# Designing an antibody Fv against a Desulfosporosinus stage 0 sporulation protein A homolog

Target, a stage 0 sporulation protein A homolog: MNINKINVLIADDNRAFNELLCEYLDCQNEIIVVGTAFDGLDAVDLIIKEEPDVVVLDIIMPKLDGVGVINKINSAKINRKPQFIMLSAMGDENITQQALDLGAKYFIQKPFDMDTLVNKIRELLYDKQLEVSA

Starting heavy (HC) and light (LC) chains, each numbered sequentially: VH: DVQLQESGPGLVKPSQSLSLTCSVTGYPITEEDLFSWIRQFPGNKLEWMGYILGDRARLFNPSLKSRFSITRDTSKNQFFLKLNSVTTEDTATYYCTRTEIGKRGFVFWGQGTSVTVSS VL: DIQLTQTTSSLSASLGDRVTISCRASQDIKNRLNWYQQKPDGTVKLLIYYASNLQSGVPSRFTASGSGRDYSLAISNLEQEDIATYFCQQSKSFPPTFGGGTKLEIK

Computed backbone of the complex, before any changes:
């Protein structure tokens, strides 16, 4: 495990957004994008396979929504569970609250400034470093 | 036949806010469209100001700090610039563009609108 | 921020000539470089994307090449309509940035 890097998985059904966010995160020294998913079932598979530190997770997705993803990961046999940053729209407050109740770390309302997301990811890197400190 | 056209005031006083409109014709804007504002200062220097992608995300040039915002109105097929607390250094020609993510650049440009910040 | 330098700010040539405009990046931009033409009336057009690809509708007398930090735009068989300022722009890193421009004049 590299304590100077944070592994991020992006799960959102908007392909243009996934591409833009990957390109923006690739510019950040400490952030590694380990995968992208366009639906909730693919997101679960990639989270288990890649064991990312952080999942940027859209609430509403095909096949399995964000609550469903968190539920499946909470029940999964993995060494270290990721932190979830939820992306939600106005009107999704009920589903967003369910995700927070299941242990999602942060929520960000769309539309959002991408620097806000990067700052949250960096806060989680700092938390990861504190957990490992001697 | 995608066309972009900027509109707004040509003169703004220092410390006020600049608001510009980009009208898009020939194409209904979608959740996958990436639009941006670019300005050109006297002396030809071009500066990218920011992107907006659908109703999802925005990205701003750090040089503008928190003074700048982009919004859109799909019912009018428009997107907007707001720049707060302007100074004479914000005097420029402002362009709206339809942007290709990282790979192809700014494909469609408006004609530009000149804005002078002066008392 | 990645800086782009166009060391020649102004260039003078005759009709029918071939000219070359240079752009140097402050770091390797992995061919993520575009070229634009700005006419005297202020209108801007994308000419070249991803270092060497010709945008649809642009005459084939425009060509471009380069890699790493060094890129160039060439215009063959110069025509009167080529009077413009030419800008390079990088898309490797945020924010996207532009070169200072090279103004082409016909003598």
């Amino acid at each position: 495990m590299n304590i100077n890097k944070i592994n991020v998985l992006i799960a959102d059904d908007n392909r243009a957004f996934n591409e833009l966010l990957c390109e923006y995160l690739d510019c950040q020294n400490e952030i590694i994008v380990v995968g992208t998913a366009f639906d909730g079932l693919d997101a679960v598979d990639l989270i288990i396979k890649e064991e990312p530190d952080v999942v940027v997770l859209d609430i509403i997705m095909p096949k399995l929504d964000g609550v469903g993803v968190i539920n499946k990961i909470n029940s999964a046999k993995i060494n270290r569970k990721p932190q979830f940053i939820m992306l939600s729209a106005m009107g999704d407050e009920n589903i967003t609250q369910q995700a927070l109740d299941l242990g999602a770390k942060y929520f960000i309302q769309k539309p959002f400034d991408m620097d806000t997301l990067v700052n949250k990811i960096r806060e989680l890197l700092y938390d990861k470093q504190l957990e490992v400190s001697a | 036949d995608v066309q972009l056209q900027e509109s707004g005031p040509g003169l703004v006083k220092p410390s006020q806010s600049l608001s510009l409109t980009c009208s898009v014709t020939g194409y209904p804007i979608t959740e996958e469209d990436l639009f941006s504002w670019i300005r050109q200062f006297p002396g030809n220097k071009l500066e990218w100001m920011g992107y907006i992608l659908g109703d999802r995300a925005r990205l701003f040039n750090p040089s503008l700090k928190s003074r700048f915002s982009i919004t859109r109105d799909t019912s009018k097929n428009q997107f907007f610039l707001k720049l707060n607390s302007v100074t004479t250094e914000d005097t420029a020609t402002y362009y709206c563009t339809r942007t290709e993510i990282g790979k192809r650049g700014f494909v469609f440009w408006g004609q530009g609108t000149s804005v002078t910040v002066s008392s | 921020d990645i800086q782009l330098t166009q060391t020649t700010s102004s260039l003078s040539a005759s009709l029918g000539d071939r000219v070359t405009i240079s752009c140097r990046a402050s770091q390797d931009i992995k061919n993520r470089l575009n070229w634009y033409q700005q006419k005297p009336d202020g209108t801007v057009k994308l000419l070249i994307y991803y270092a060497s690809n010709l945008q649809s509708g642009v005459p084939s007398r425009f060509t471009a090449s380069g890699s790493g930090r060094d890129y160039s735009l060439a215009i063959s068989n110069l025509e009167q309509e080529d009077i413009a300022t030419y800008f390079c722009q990088q898309s490797k890193s945020f924010p996207p940035t532009f070169g200072g421009g090279t103004k082409l004049e016909i003598k």

All structures and effects on binding here are a model's predictions, not measurements.

## HC p.Leu59Ile

HC Leu59, in CDR-H2, rests against target Tyr24 and Met114. What is the predicted effect of p.Leu59Ile on binding?

Result: Positive. Isoleucine keeps those partners and adds target Leu20, while HC Ala57 picks up target Phe112. Branching closer to the backbone probably suits this hydrophobic patch. This design becomes the parent.

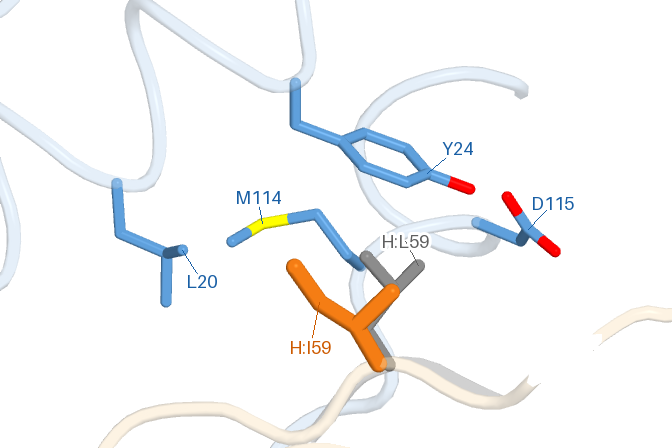
HC p.Leu59Ile with target Leu20, Tyr24 and Met114; close-ups show the old side chain gray, the new one orange and the target blue. These views use one predicted model apiece and draw its polar contacts as dashes; the text goes by what most predictions agree on, which may be fewer bonds.

## LC p.Phe94Ile

LC Phe94, in CDR-L3, lies along a target helix at Leu20, Glu23, Tyr24 and Cys27. Might p.Phe94Ile be expected to bind more poorly?

Result: Yes, poorer binding is expected. Isoleucine reaches only Glu23 and Tyr24, and HC Gly102 loses its backbone hydrogen bond to target Glu19. The smaller side chain apparently cannot cover what the ring does.

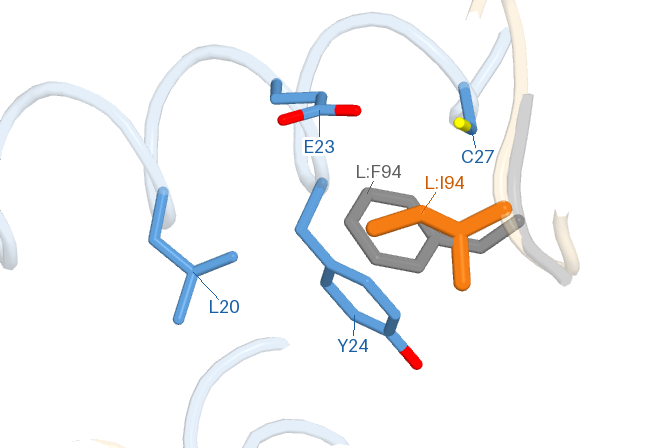
LC p.Phe94Ile with target Leu20, Glu23, Tyr24 and Cys27.

## HC p.Arg104Tyr

HC Arg104, in CDR-H3, leans on target Glu23 and forms a salt bridge with it. Assume p.Arg104Tyr is introduced. Is binding predicted to drop?

Result: No, it's predicted to stay level. Tyrosine still touches Glu23, though the salt bridge and the HC Gly102 hydrogen bond disappear. Neither seems essential, and the parent stays.

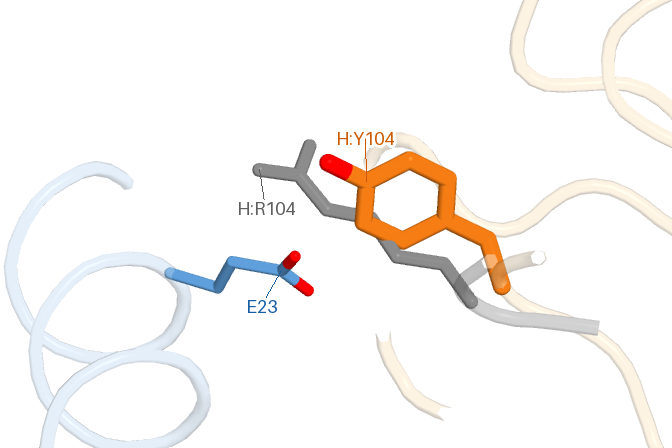
HC p.Arg104Tyr with target Glu23.

## HC p.Asp55Leu

HC Asp55, in CDR-H2, only grazes target Lys110 and Pro111. Can you tell whether p.Asp55Leu improves the modelled affinity?

Result: No, modelled affinity drops. Leucine grazes the same residues, so the contacts don't explain the loss. Aspartate may support the loop's shape or complement the nearby lysine's charge.

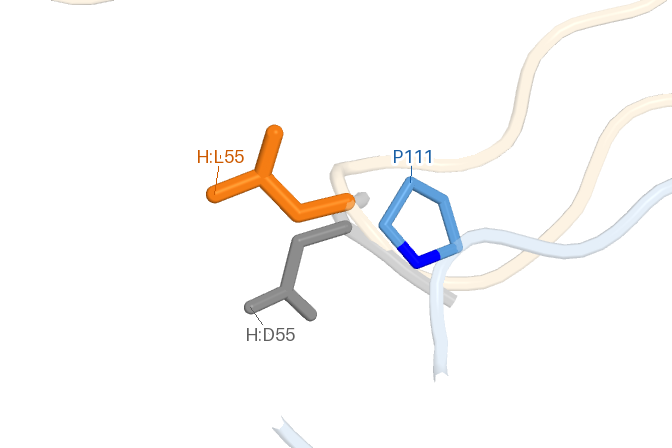
HC p.Asp55Leu with target Pro111.

## HC p.Tyr51Asp/p.Leu53Pro/p.Ile101Leu/LC p.Phe94His

HC Tyr51 has no lasting target contact. HC Leu53 meets target Ala16, Phe17 and Leu20, HC Ile101 meets Ala16 and Glu19, and LC Phe94 spans Leu20, Glu23, Tyr24 and Cys27. What is the predicted effect of these swaps together?

Result: Negative. Asp51 stays out of contact, Pro53 loses Ala16, Leu101 trades Glu19 for Phe17, and His94 retains only Tyr24. Polar contacts shift too, with HC Arg56 losing its salt bridge to target Asp13. Thinner coverage of the helix is a plausible cause, but no single swap can be blamed.

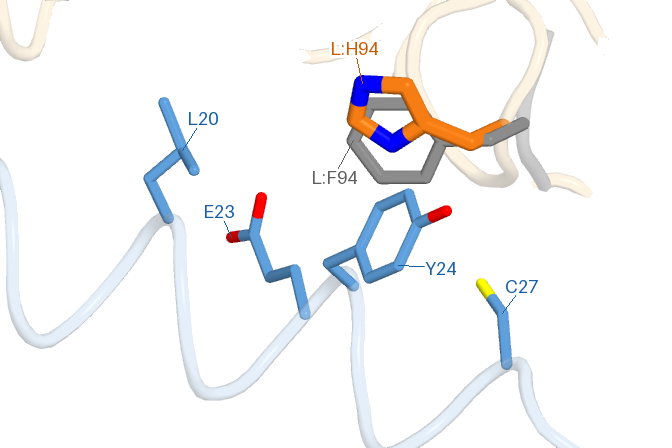
LC p.Phe94His with target Leu20, Glu23, Tyr24 and Cys27.

## HC p.Arg56Asn

HC Arg56, in CDR-H2, forms salt bridges with target Asp12, Asp13 and Asp58. It also touches Asn14, Phe17 and the like-charged Lys110, and hydrogen-bonds to Phe112, backbone to backbone. Should we expect p.Arg56Asn to bind more poorly?

Result: No, predicted binding is similar. Asparagine gives up the salt bridges but keeps Phe17, Lys110 and the backbone bond, adding a hydrogen bond to Lys110. Relief from charge repulsion may offset the losses. The parent keeps arginine.

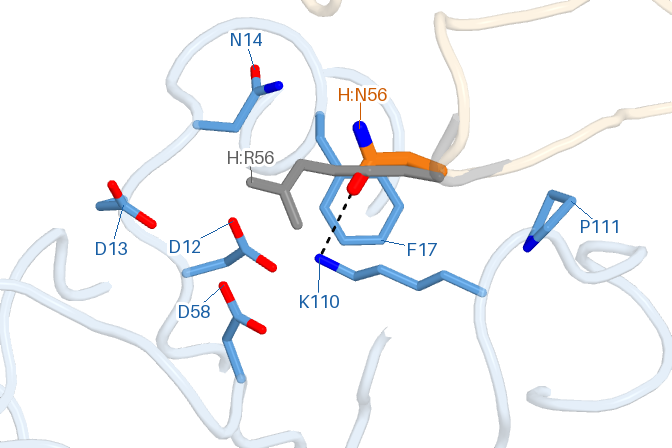
HC p.Arg56Asn with target Asp12, Asp13, Phe17, Asp58 and Lys110.

## HC p.Arg56Val

The same HC arginine reaches the target's aspartates while lying against Phe17 and Lys110. Suppose it becomes valine. Is binding predicted to fall?

Result: No, it's predicted to rise. Valine touches Phe17 and Lys110 and preserves the Phe112 backbone bond, although HC Gly102 lets go of target Glu19. Like asparagine, it removes the repulsion, but its nonpolar surface probably suits the phenyl ring and lysine's carbon chain better. This design is the new parent.

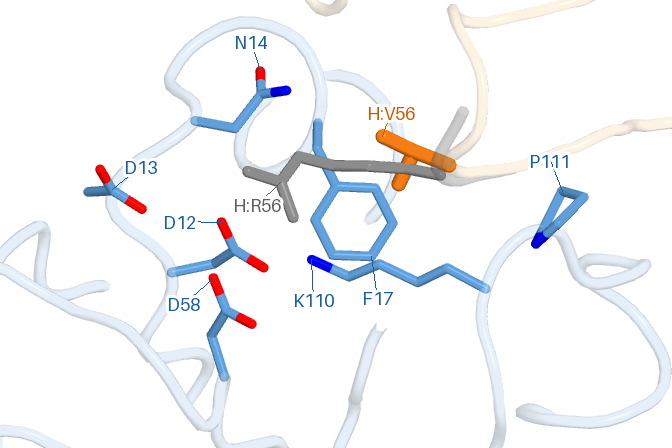
HC p.Arg56Val with target Asp12, Asp13, Phe17, Asp58 and Lys110.

## HC p.Gly102Ser

In this parent, HC Gly102 of CDR-H3 just brushes target Glu23. Would you say p.Gly102Ser improves predicted affinity?

Result: No, predicted affinity is steady. Serine brushes target Glu19 instead, apparently too lightly to matter. The parent is unchanged.

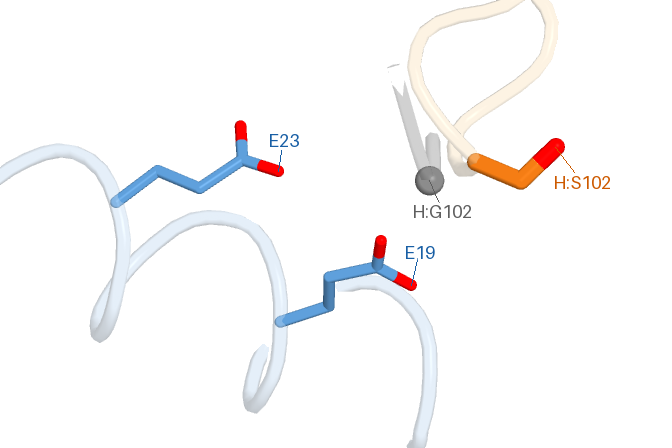
HC p.Gly102Ser with target Glu19 and Glu23.

## HC p.Leu53Ile/p.Glu100Asp/p.Gly102Ser/LC p.Pro96Lys

HC Leu53 sits against target Ala16, Phe17 and Leu20, and HC Gly102 skims Glu23. HC Glu100 and LC Pro96, in the CDR3 loops, have no stable target contact. What is the computed effect on binding?

Result: Positive. Ile53 keeps leucine's partners, while Asp100 and Ser102 make no lasting contact. Lys96 forms a salt bridge with target Glu23, as HC Arg104 now does again. Pairing that acid with positive charges is an appealing explanation, but the lysine is never tested alone. All four swaps enter the parent.

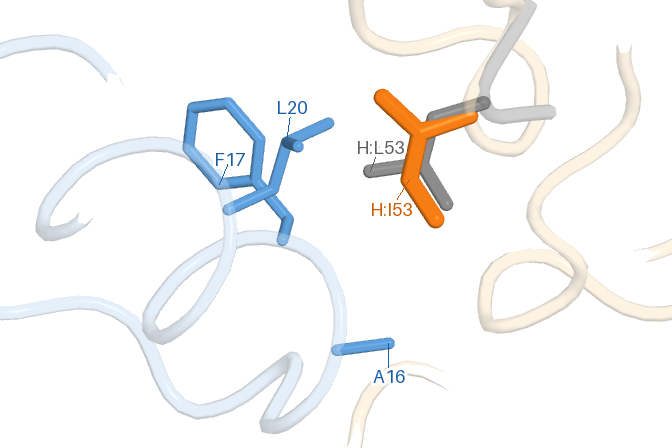
HC p.Leu53Ile with target Ala16, Phe17 and Leu20.

## HC p.Glu32Asp/p.Ile59Leu/p.Arg104Tyr/LC p.Phe94Tyr

HC Glu32, in CDR-H1, touches target Ala16, and HC Ile59 covers Leu20, Tyr24 and Met114. HC Arg104 pairs with Glu23, while LC Phe94 meets Glu23, Tyr24 and Cys27. Might this design be expected to bind more poorly?

Result: Yes, weaker binding is expected. Asp32 only skims Asn14 and Ala16, Leu59 loses Leu20, and Tyr104 replaces the salt bridge with simple contact. Tyr94 keeps its partners and adds a hydrogen bond to Glu23, and HC Arg58 pairs with target Asp113. Undoing the earlier gain at HC 59 may contribute, though this design cannot separate the causes.

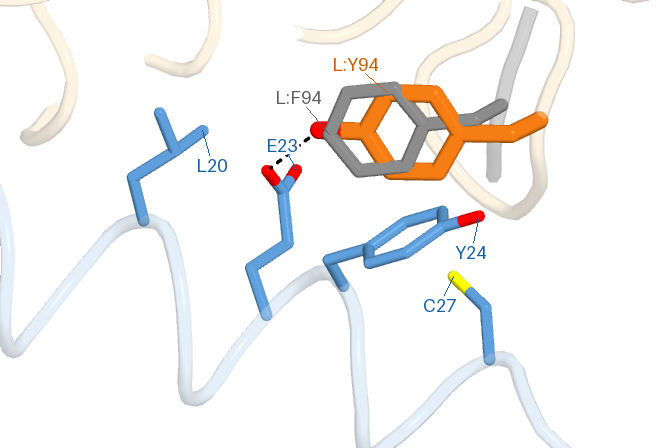
LC p.Phe94Tyr with target Leu20, Glu23, Tyr24 and Cys27.

## HC p.Val56Ile

HC Val56 touches target Phe17 and Lys110 and bonds to the Phe112 backbone. With p.Val56Ile, is binding predicted to drop?

Result: No, it's predicted to hold level. Isoleucine keeps these contacts and reaches target Asn14, while HC Arg58 gains a salt bridge to target Asp113. Valine seems to supply enough nonpolar surface already, and it stays in the parent.

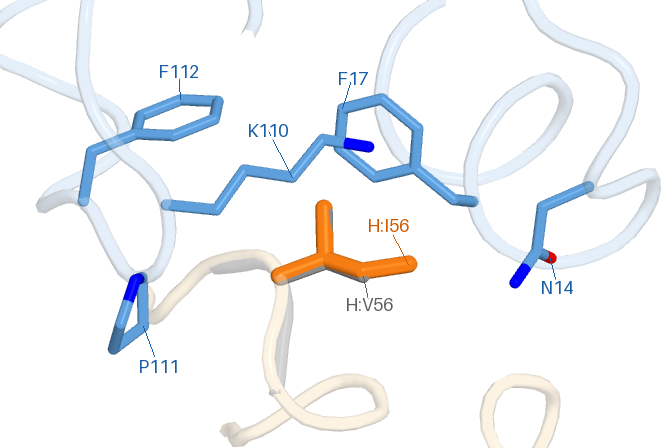
HC p.Val56Ile with target Asn14, Phe17, Lys110 and Phe112.

## HC p.Arg104Tyr

HC Arg104 now shares target Glu23 with LC Lys96, each forming a salt bridge. Can you tell whether p.Arg104Tyr improves modelled affinity in this setting?

Result: No, modelled affinity holds steady. Tyrosine rests against Glu23 without pairing charges. As on the earlier parent, the arginine's charge looks dispensable, but the swap is not adopted.

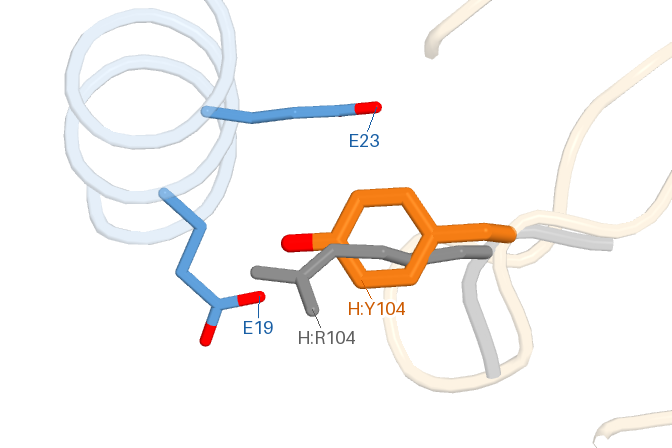
HC p.Arg104Tyr with target Glu19 and Glu23.

## HC p.Phe60Tyr/p.Arg104Tyr/LC p.Ser91Gly/p.Ser93Asp

HC Phe60, in CDR-H2, touches target Asp113, and HC Arg104 pairs with Glu23. In CDR-L3, LC Ser91 and Ser93 graze Glu23 and Cys27, respectively. What is the predicted effect on binding?

Result: Neutral. Tyr60 keeps Asp113, Tyr104 touches Glu23, Gly91 still grazes it, and Asp93 settles against Cys27. These positions seem tolerant, although opposing effects could cancel. The parent stays.

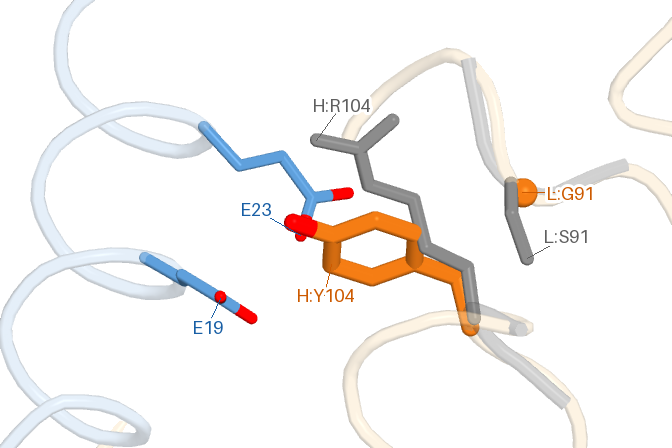
HC p.Arg104Tyr/LC p.Ser91Gly with target Glu19 and Glu23.

## LC p.Phe94Leu

The parent's LC Phe94 lies over target Glu23, Tyr24 and Cys27. Should p.Phe94Leu be expected to bind more poorly?

Result: Yes, poorer binding is predicted. Leucine holds only Tyr24, and HC Glu32 slips off target Ala16, though HC Arg58 pairs with target Asp113. As with isoleucine, hydrophobicity alone seems a poor substitute for the broad, flat ring.

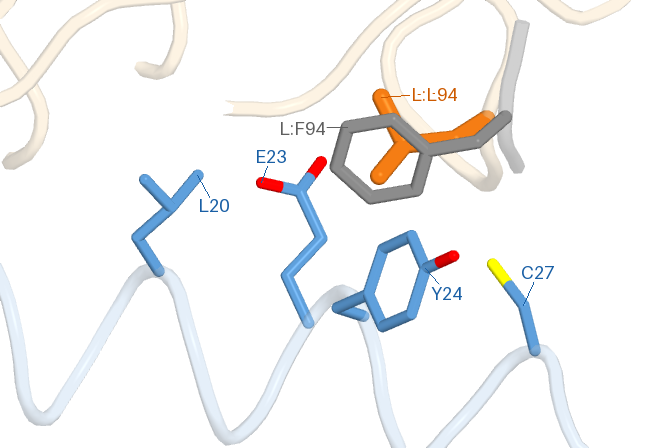
LC p.Phe94Leu with target Leu20, Glu23, Tyr24 and Cys27.

## HC p.Glu31Arg/p.Val56Ile/p.Arg58Pro/p.Arg104Asn

HC Glu31, in CDR-H1, makes a backbone hydrogen bond to target Asn14. HC Val56 meets Phe17, Lys110 and the Phe112 backbone. HC Arg58 touches Pro111 and bonds backbone to backbone with Phe112 and Met114, and HC Arg104 pairs with Glu23. Assume all four are swapped. Is binding predicted to drop?

Result: Yes, it's predicted to drop sharply. Pro58 loses steady contact, Arg31 only grazes Asn14, and Asn104 hydrogen-bonds to Glu23. Ile56 shifts onto Phe17, Phe112 and Met114, ceding its backbone bond to HC Ala57, and several contacts with Ala16, Phe17 and Leu20 vanish. Proline lacks an amide hydrogen and restricts the backbone, so it may disrupt the pairing, but this swap is not tested alone.

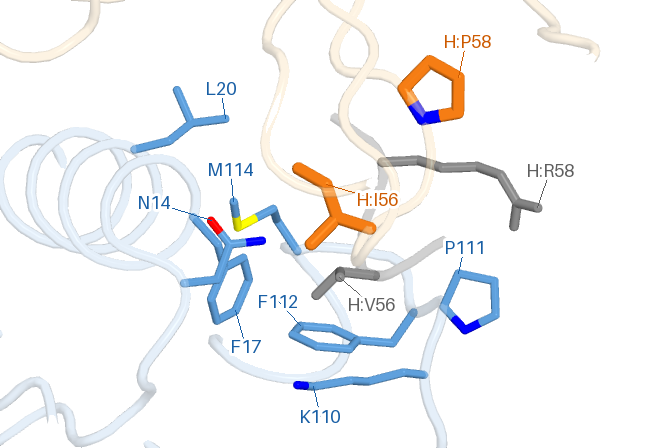
HC p.Val56Ile/p.Arg58Pro with target Phe17, Lys110, Pro111, Phe112 and Met114.

## The best design and what the target wants

The best design carries HC p.Leu53Ile/p.Arg56Val/p.Leu59Ile/p.Glu100Asp/p.Gly102Ser/LC p.Pro96Lys. It is predicted to bind far better than the start, with a confidently modelled interface.

Its sequence: VH: DVQLQESGPGLVKPSQSLSLTCSVTGYPITEEDLFSWIRQFPGNKLEWMGYIIGDVARIFNPSLKSRFSITRDTSKNQFFLKLNSVTTEDTATYYCTRTDISKRGFVFWGQGTSVTVSS VL: DIQLTQTTSSLSASLGDRVTISCRASQDIKNRLNWYQQKPDGTVKLLIYYASNLQSGVPSRFTASGSGRDYSLAISNLEQEDIATYFCQQSKSFPKTFGGGTKLEIK

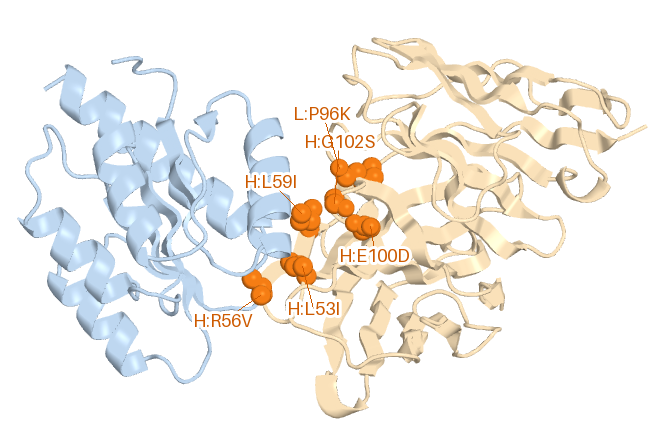
The final complex, with the target pale blue, the binder pale orange and side chains that differ from the start as orange spheres.

The predictions favor nonpolar coverage of target Ala16, Phe17, Leu20, Tyr24 and Met114. CDR-H2 supplies much of it through HC Ile53, Ala57 and Ile59, helped by HC Leu34, Tyr51 and Ile101. They prefer isoleucine to leucine at HC 59, valine or isoleucine at HC 56, and phenylalanine at LC 94.

They also favor keeping the backbone hydrogen bonds from HC 56 and 58 to target Phe112 and Met114. A positive charge at LC 96 may suit target Glu23, while HC 104 accepts arginine or tyrosine.

The predictions argue against leucine at HC 55, leucine or isoleucine at LC 94 and, less certainly, proline at HC 58. Salt bridges alone are a poor guide: HC Arg56 pairs with the target's aspartates, yet valine there is predicted to bind better.